# Fitting a nanobody to a TfoX domain protein

The surface this nanobody covers is almost entirely helical, a patch of hydrophobic side chains mixed with polar and charged ones. It belongs to a TfoX N-terminal domain-containing protein from Bacillota.

Target sequence: MFSSKKEIDYKRLKKDLINEYGAQMVSFSGVFGFLDMCKVEDASNEQLLELAKKEHFNLKKYMK

Starting nanobody: QVQLQESGGGLVQPGGSLRLSCAASGYTARIDMMNWVRQAPGEGREWVSGIFLRSGSPYYADSVKGRFTIARDNVKNTLYLLMDSLKSDDTAVYYCARGTIGYRTGLAYGYWGQGTQVTVSS

Modelled complex:
Amino acid sequence: MFSSKKEIDYKRLKKDLINEYGAQMVSFSGVFGFLDMCKVEDASNEQLLELAKKEHFNLKKYMK
Amino acid sequence: QVQLQESGGGLVQPGGSLRLSCAASGYTARIDMMNWVRQAPGEGREWVSGIFLRSGSPYYADSVKGRFTIARDNVKNTLYLLMDSLKSDDTAVYYCARGTIGYRTGLAYGYWGQGTQVTVSS
Repeated sequence: MFSSKKEIDYKRLKKDLINEYGAQMVSFSGVFGFLDMCKVEDASNEQLLELAKKEHFNLKKYMK
Repeated sequence: QVQLQESGGGLVQPGGSLRLSCAASGYTARIDMMNWVRQAPGEGREWVSGIFLRSGSPYYADSVKGRFTIARDNVKNTLYLLMDSLKSDDTAVYYCARGTIGYRTGLAYGYWGQGTQVTVSS
């Protein structure tokens, strides 16, 4: 039985990170949230994982 | 510098629709993000939606997904927010907000409009 794909759904992770940083932009400081949204938009898959860990995302939710 | 001017607010009934516009001038915004942010009376600001101008990728807060659509007209340099299925909770002043990055400094700069009032009341 093929148990599961090990790949992360990077498209969905990217969207959720943008949403998280959008919420932070208005809650803390517009500068920090905007900087992080720009990083996510241009991020590689490896960089997305690093940002997700920094923000304490549950990566199991993004397993395909 | 960047100038942002919102319009299209008004009074509507629950379930109604509105289209907000934001005219932007002053920049070629190939790397910028444009955003809608709202603030209800006595409340903090809430990010609603954003779009990256270069990629055209739209993003939405969970509270408005499926009801609001962000779009832009590159020819007119105008940002739109199409709001459908409006609820009383959507009552707020809506601001257009733009972020840009200073390439030499790496700093981000935020620009905000004056706001347009949206009131959803029966």

Numbering runs sequentially along each chain rather than following an antibody scheme. Initially, the nanobody's binding loops, CDR1 to CDR3, cover target residues including M25, F34, M37 and E41, while its framework meets the stretch from N19 to V26. All structures and binding changes here are computed predictions, not measurements.

## Candidate 1

The first mutation is T to I at position 100 in CDR3, where threonine only grazes the target's F34. With isoleucine, the binder is predicted to hold the target about as tightly. The new side chain also just brushes F34, so its extra hydrophobicity probably goes unused.

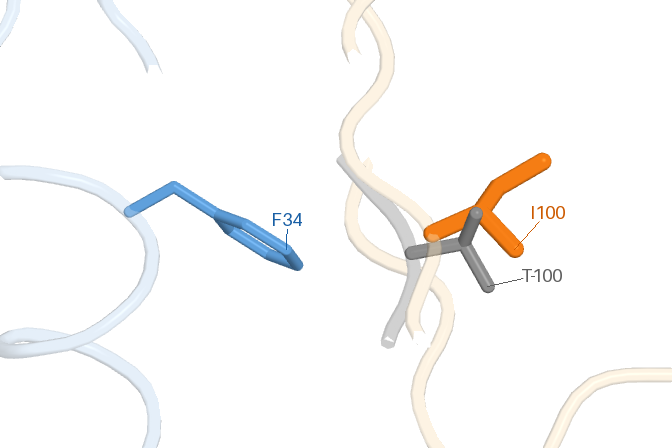
T to I at position 100, with the old side chain in gray, the new one in orange and the target's F34 in blue. Here and below, any dashes link polar atoms that lie close in one sampled model; only those that persist from model to model count as bonds in the text.

## Candidate 2

Next is F to L at position 52 in CDR2, whose ring rests against the target's M37, C38 and E41. This is likely a setback for predicted binding. The variant cannot be placed confidently on the target, but a plausible reading is that leucine, though hydrophobic, cannot replace a broad aromatic face.

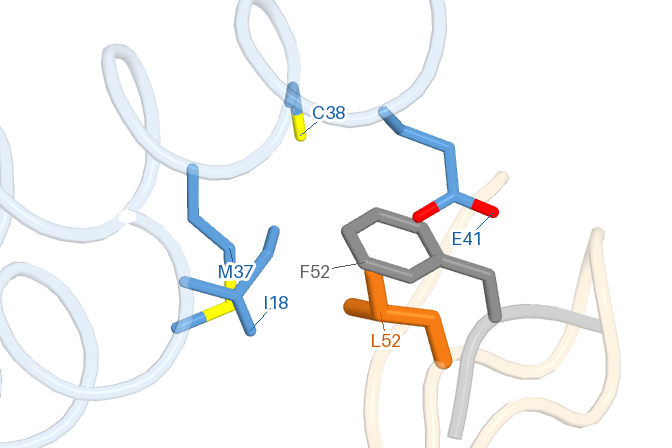
F to L at position 52, with target residues I18, M37, C38 and E41.

## Candidate 3

The mutation S to T at position 57 alters a CDR2 residue that skims the target's E41. Binding-wise, the variant is predicted to be essentially unchanged. Threonine keeps the hydroxyl and the same marginal contact. Elsewhere, the binder's I101 picks up the target's L35, to no evident benefit.

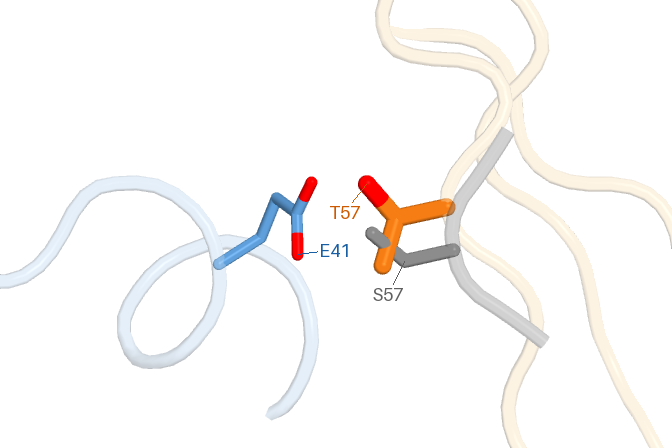
S to T at position 57, beside the target's E41.

## Candidate 4

Here T to V at position 100 revisits the threonine at the edge of the target's F34. The computed call: no real difference. Valine, like isoleucine, hardly reaches F34, suggesting that these branched side chains are poorly placed to add packing.

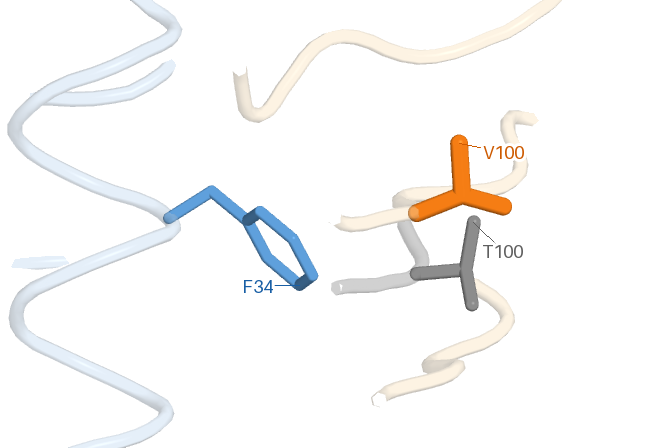
T to V at position 100, beside the target's F34.

## Candidate 5

The mutation Y to E at position 59 replaces a CDR2 tyrosine that lies against the target's K15 and I18 and hydrogen-bonds to its E41. This is expected to leave the nanobody less able to bind. No reliable arrangement emerges. Glutamate presumably sacrifices the ring's packing while bringing a negative charge near the acidic E41.

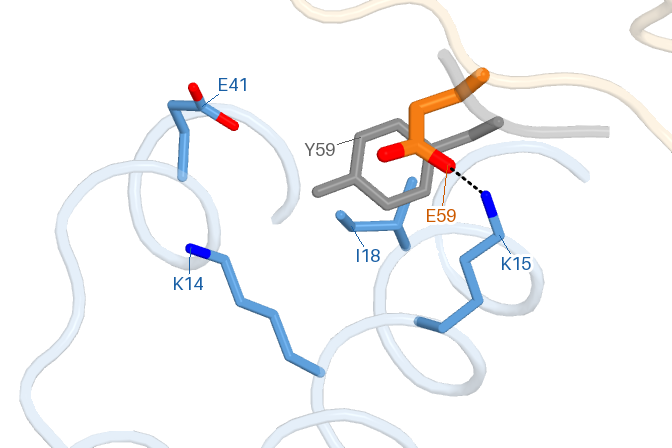
Y to E at position 59, with target residues K14, K15, I18 and E41.

## Candidate 6

This candidate pairs M to E at position 33 with Y to K at position 59. The CDR1 methionine touches the target's F34 and M37, and the tyrosine meets its K15, I18 and E41. With both mutations, the modelled binder appears to bind less tightly. Its placement is uncertain. Charge beside hydrophobic residues could hurt, as could losing the ring, but the effects cannot be separated.

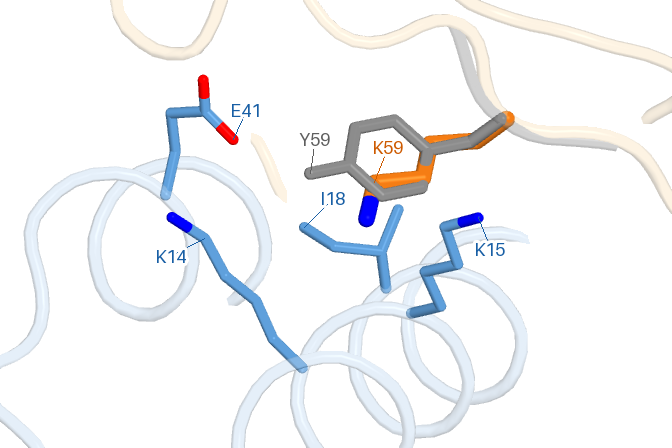
Y to K at position 59, overlaid on the earlier design's pose, with target residues K14, K15, I18 and E41.

## Candidate 7

Now M to I at position 33 joins F to Y at position 52. Between them, the original residues cover the target's F34, M37, C38 and E41. The pair is a predicted setback, and gives no dependable pose. Isoleucine's branching or tyrosine's added hydroxyl may disturb a close fit, though neither is tested alone.

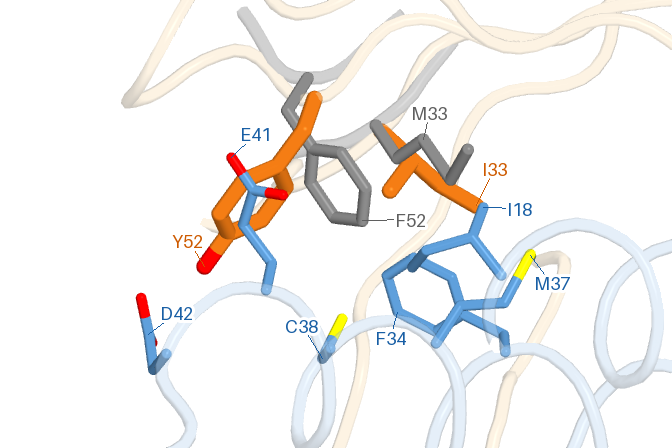
M to I at position 33 and F to Y at position 52, overlaid on the earlier design's pose, with target residues including F34, M37, C38 and E41.

## Candidate 8

The mutations are S to H at position 55 and Y to W at position 59. Both original CDR2 residues hydrogen-bond to the target's E41, and the tyrosine also contacts its K15 and I18. In terms of predicted binding, this variant is impaired. The new contacts are unresolved, but either bulkier side chain might spoil the hydrogen bonding that a hydroxyl provides.

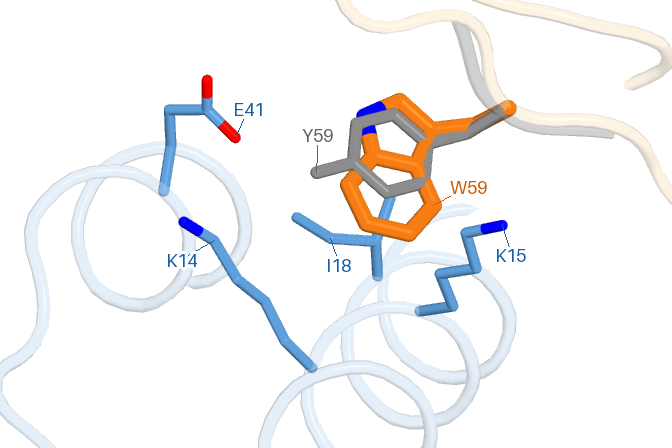
Y to W at position 59, overlaid on the earlier design's pose, with target residues K14, K15, I18 and E41.

## Candidate 9

Still on the starting sequence, G to W at position 99 changes a CDR3 glycine that scarcely meets the target's F34. The computed call: far better, making this the best design so far.

Tryptophan settles against the target's M25 and F34. The binder's M33 now reaches M25 too, while its A108 loses the target's L35. The large indole ring probably fills space that glycine leaves empty, burying hydrophobic surface on both partners.

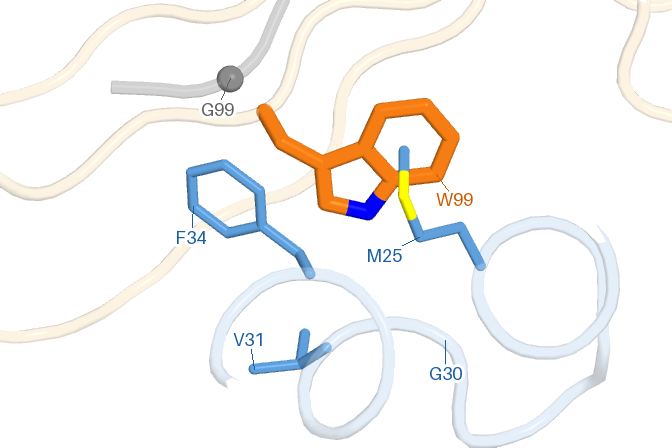
G to W at position 99, with target residues M25, G30, V31 and F34.

## Candidate 10

Keeping W99, this candidate adds N to Y at position 35 and G to P at position 102. The CDR1 asparagine now only brushes the target's M25, and the CDR3 glycine has no consistent target contact. The pair is expected to leave the nanobody far better able to bind, and both mutations carry forward.

Tyrosine presses against M25, while proline makes no lasting contact. The binder's W47 replaces its D62 in hydrogen-bonding to the target's N19, and its Y59 gains packing against the target's K15. Tyrosine may extend the hydrophobic contact and proline may stiffen the loop, but neither can take sole credit.

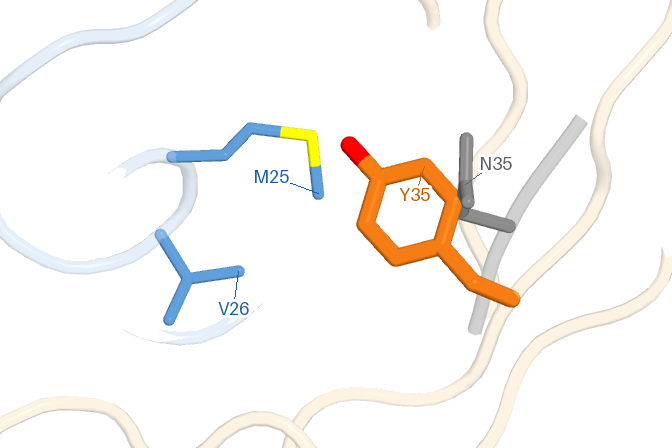
N to Y at position 35, with target residues M25 and V26.

## Candidate 11

The mutation Y to I at position 35 swaps out the ring lying against the target's M25. With isoleucine, the binder is predicted to bind less tightly than the best design so far. I35 still contacts M25, but the binder's M33 no longer does. The larger tyrosine seems to support the surrounding packing in a way that hydrophobicity alone does not.

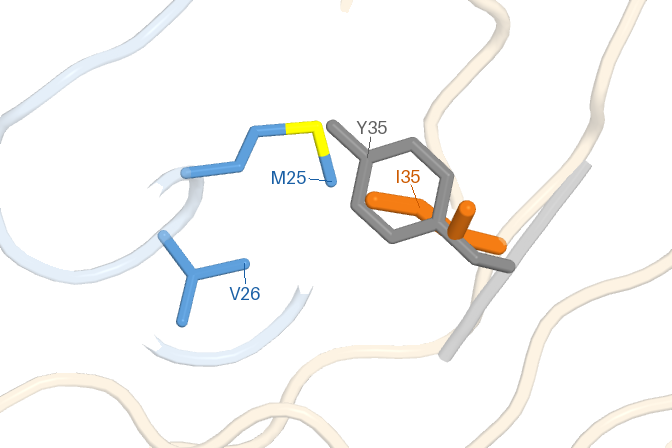
Y to I at position 35, with target residues M25 and V26.

## Candidate 12

This candidate combines F to K at position 52 with W to M at position 99. The phenylalanine covers the target's M37, C38 and E41, and the tryptophan by now spans its M25, G30, V31 and F34. The prediction is a major setback, with no trustworthy pose. Removing both rings probably strips away much of the packing, though each mutation's share is unknown.

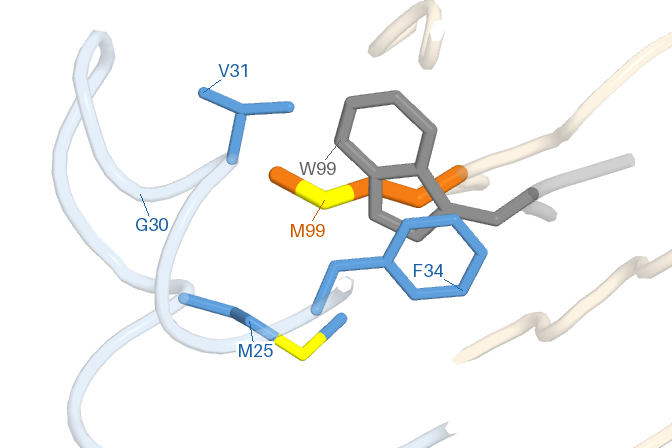
W to M at position 99, with target residues M25, G30, V31 and F34.

## Candidate 13

The mutation F to G at position 52 removes the side chain facing the target's M37, C38 and E41. Binding-wise, the variant is predicted to be severely impaired.

Glycine only grazes E41, and the binder's W47 loses its hydrogen bond to the target's N19 and its packing against M25 and M37. New polar links form: the binder's L53 backbone hydrogen-bonds to E41, and its R54 and D62 make salt bridges with the target's D42 and K15, respectively. Apparently these cannot make up for the lost packing.

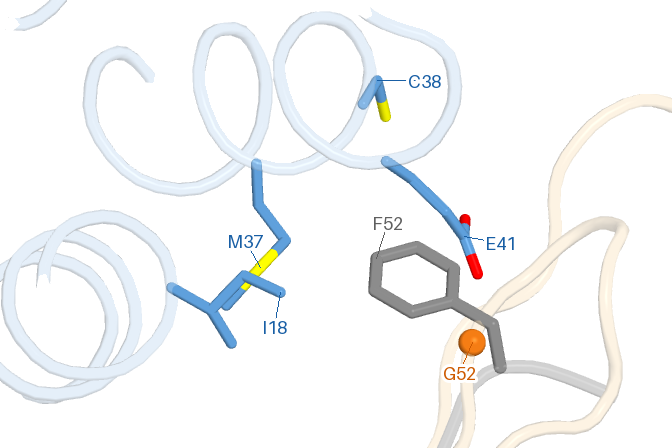
F to G at position 52, with target residues I18, M37, C38 and E41.

## Candidate 14

Here M to L at position 33 accompanies R to D at position 104. The methionine touches the target's M25, F34 and M37, while the CDR3 arginine has no stable partner on the target. The computed call: about the same, so neither is kept.

Leucine holds F34 and M37 but loses M25, and aspartate stays unengaged. The binder's R45 also drops its hydrogen bond to the backbone of the target's V26. Leucine may preserve enough packing, although the two mutations could offset each other.

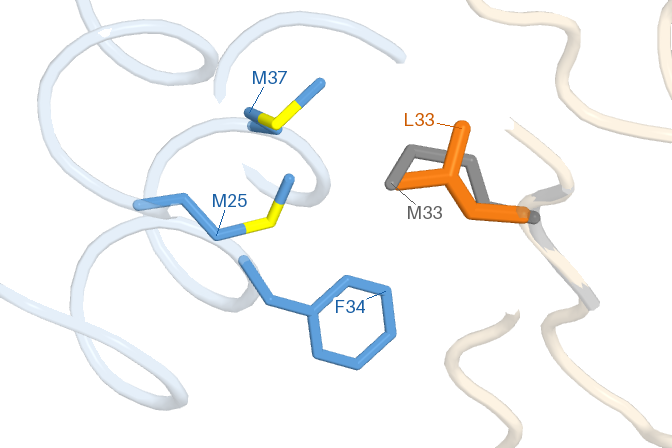
M to L at position 33, with target residues M25, F34 and M37.

## Candidate 15

The mutation W to E at position 99 replaces the ring seated among the target's M25, G30, V31 and F34. This is expected to leave the nanobody less able to bind. Glutamate retains only F34, and is probably too small and too polar for this hydrophobic patch.

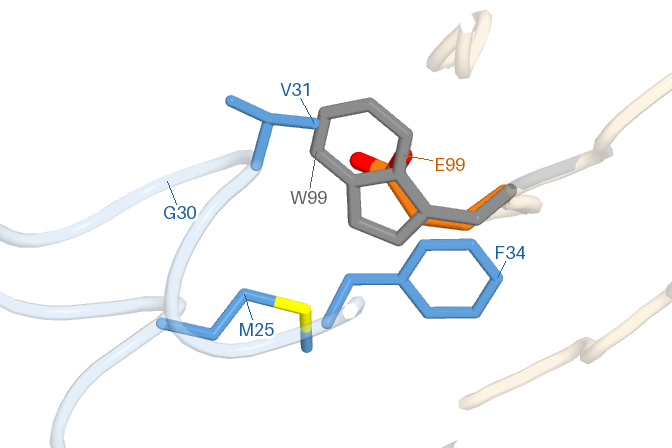
W to E at position 99, with target residues M25, G30, V31 and F34.

## Candidate 16

The mutation A to F at position 108 enlarges a CDR3 residue tucked against the target's F34. With phenylalanine, the binder is predicted to bind far less tightly. The new ring finds no steady contact with the target, perhaps because it cannot fit where alanine's methyl group sits and forces a rearrangement.

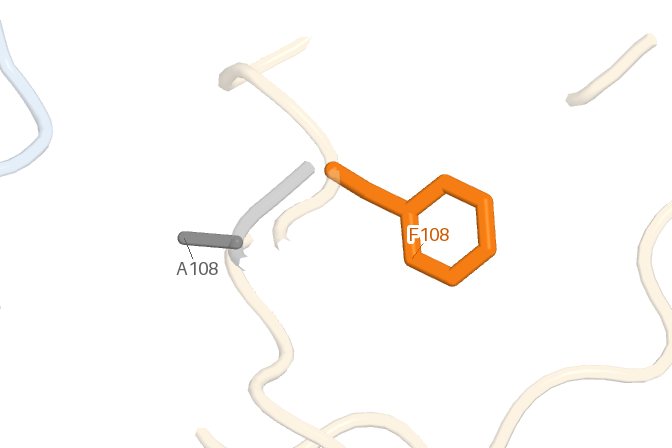
A to F at position 108, with the old binder overlaid on the new pose.

## What this target wants

The best design overall is candidate 10, carrying W99, Y35 and P102. It has a confidently modelled interface and is predicted to bind far better than the start.

Final nanobody: QVQLQESGGGLVQPGGSLRLSCAASGYTARIDMMYWVRQAPGEGREWVSGIFLRSGSPYYADSVKGRFTIARDNVKNTLYLLMDSLKSDDTAVYYCARWTIPYRTGLAYGYWGQGTQVTVSS

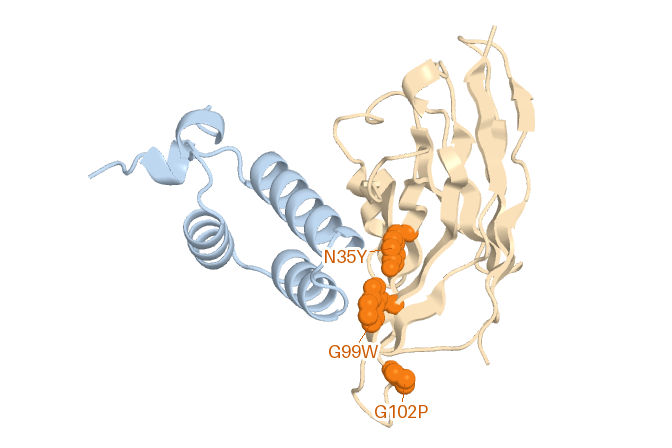
The final complex, with the target in pale blue, the binder in pale orange and side chains that differ from the start as orange spheres.

The predictions favor aromatic side chains over the target's hydrophobic face: the binder's W99 against M25, G30, V31 and F34, its Y35 against M25, and its F52 against M37 and C38. Binder position 33 suits methionine and seems to tolerate leucine. The framework takes part too, with V37, R45 and W47 covering the target's V26.

The favored design also keeps its hydrogen bonds. The hydroxyl-bearing S55, S57 and Y59 engage the target's E41, while the binder's W47 and Y60 backbone engage the target's N19.

The predictions argue against shrinking binder position 52, putting isoleucine at 35, or trading the rings at 59 and 99 for charged side chains. Added bulk appears to pay only where there is room and something to touch: hydrophobic swaps at 100 gain nothing, and 108 is best left small.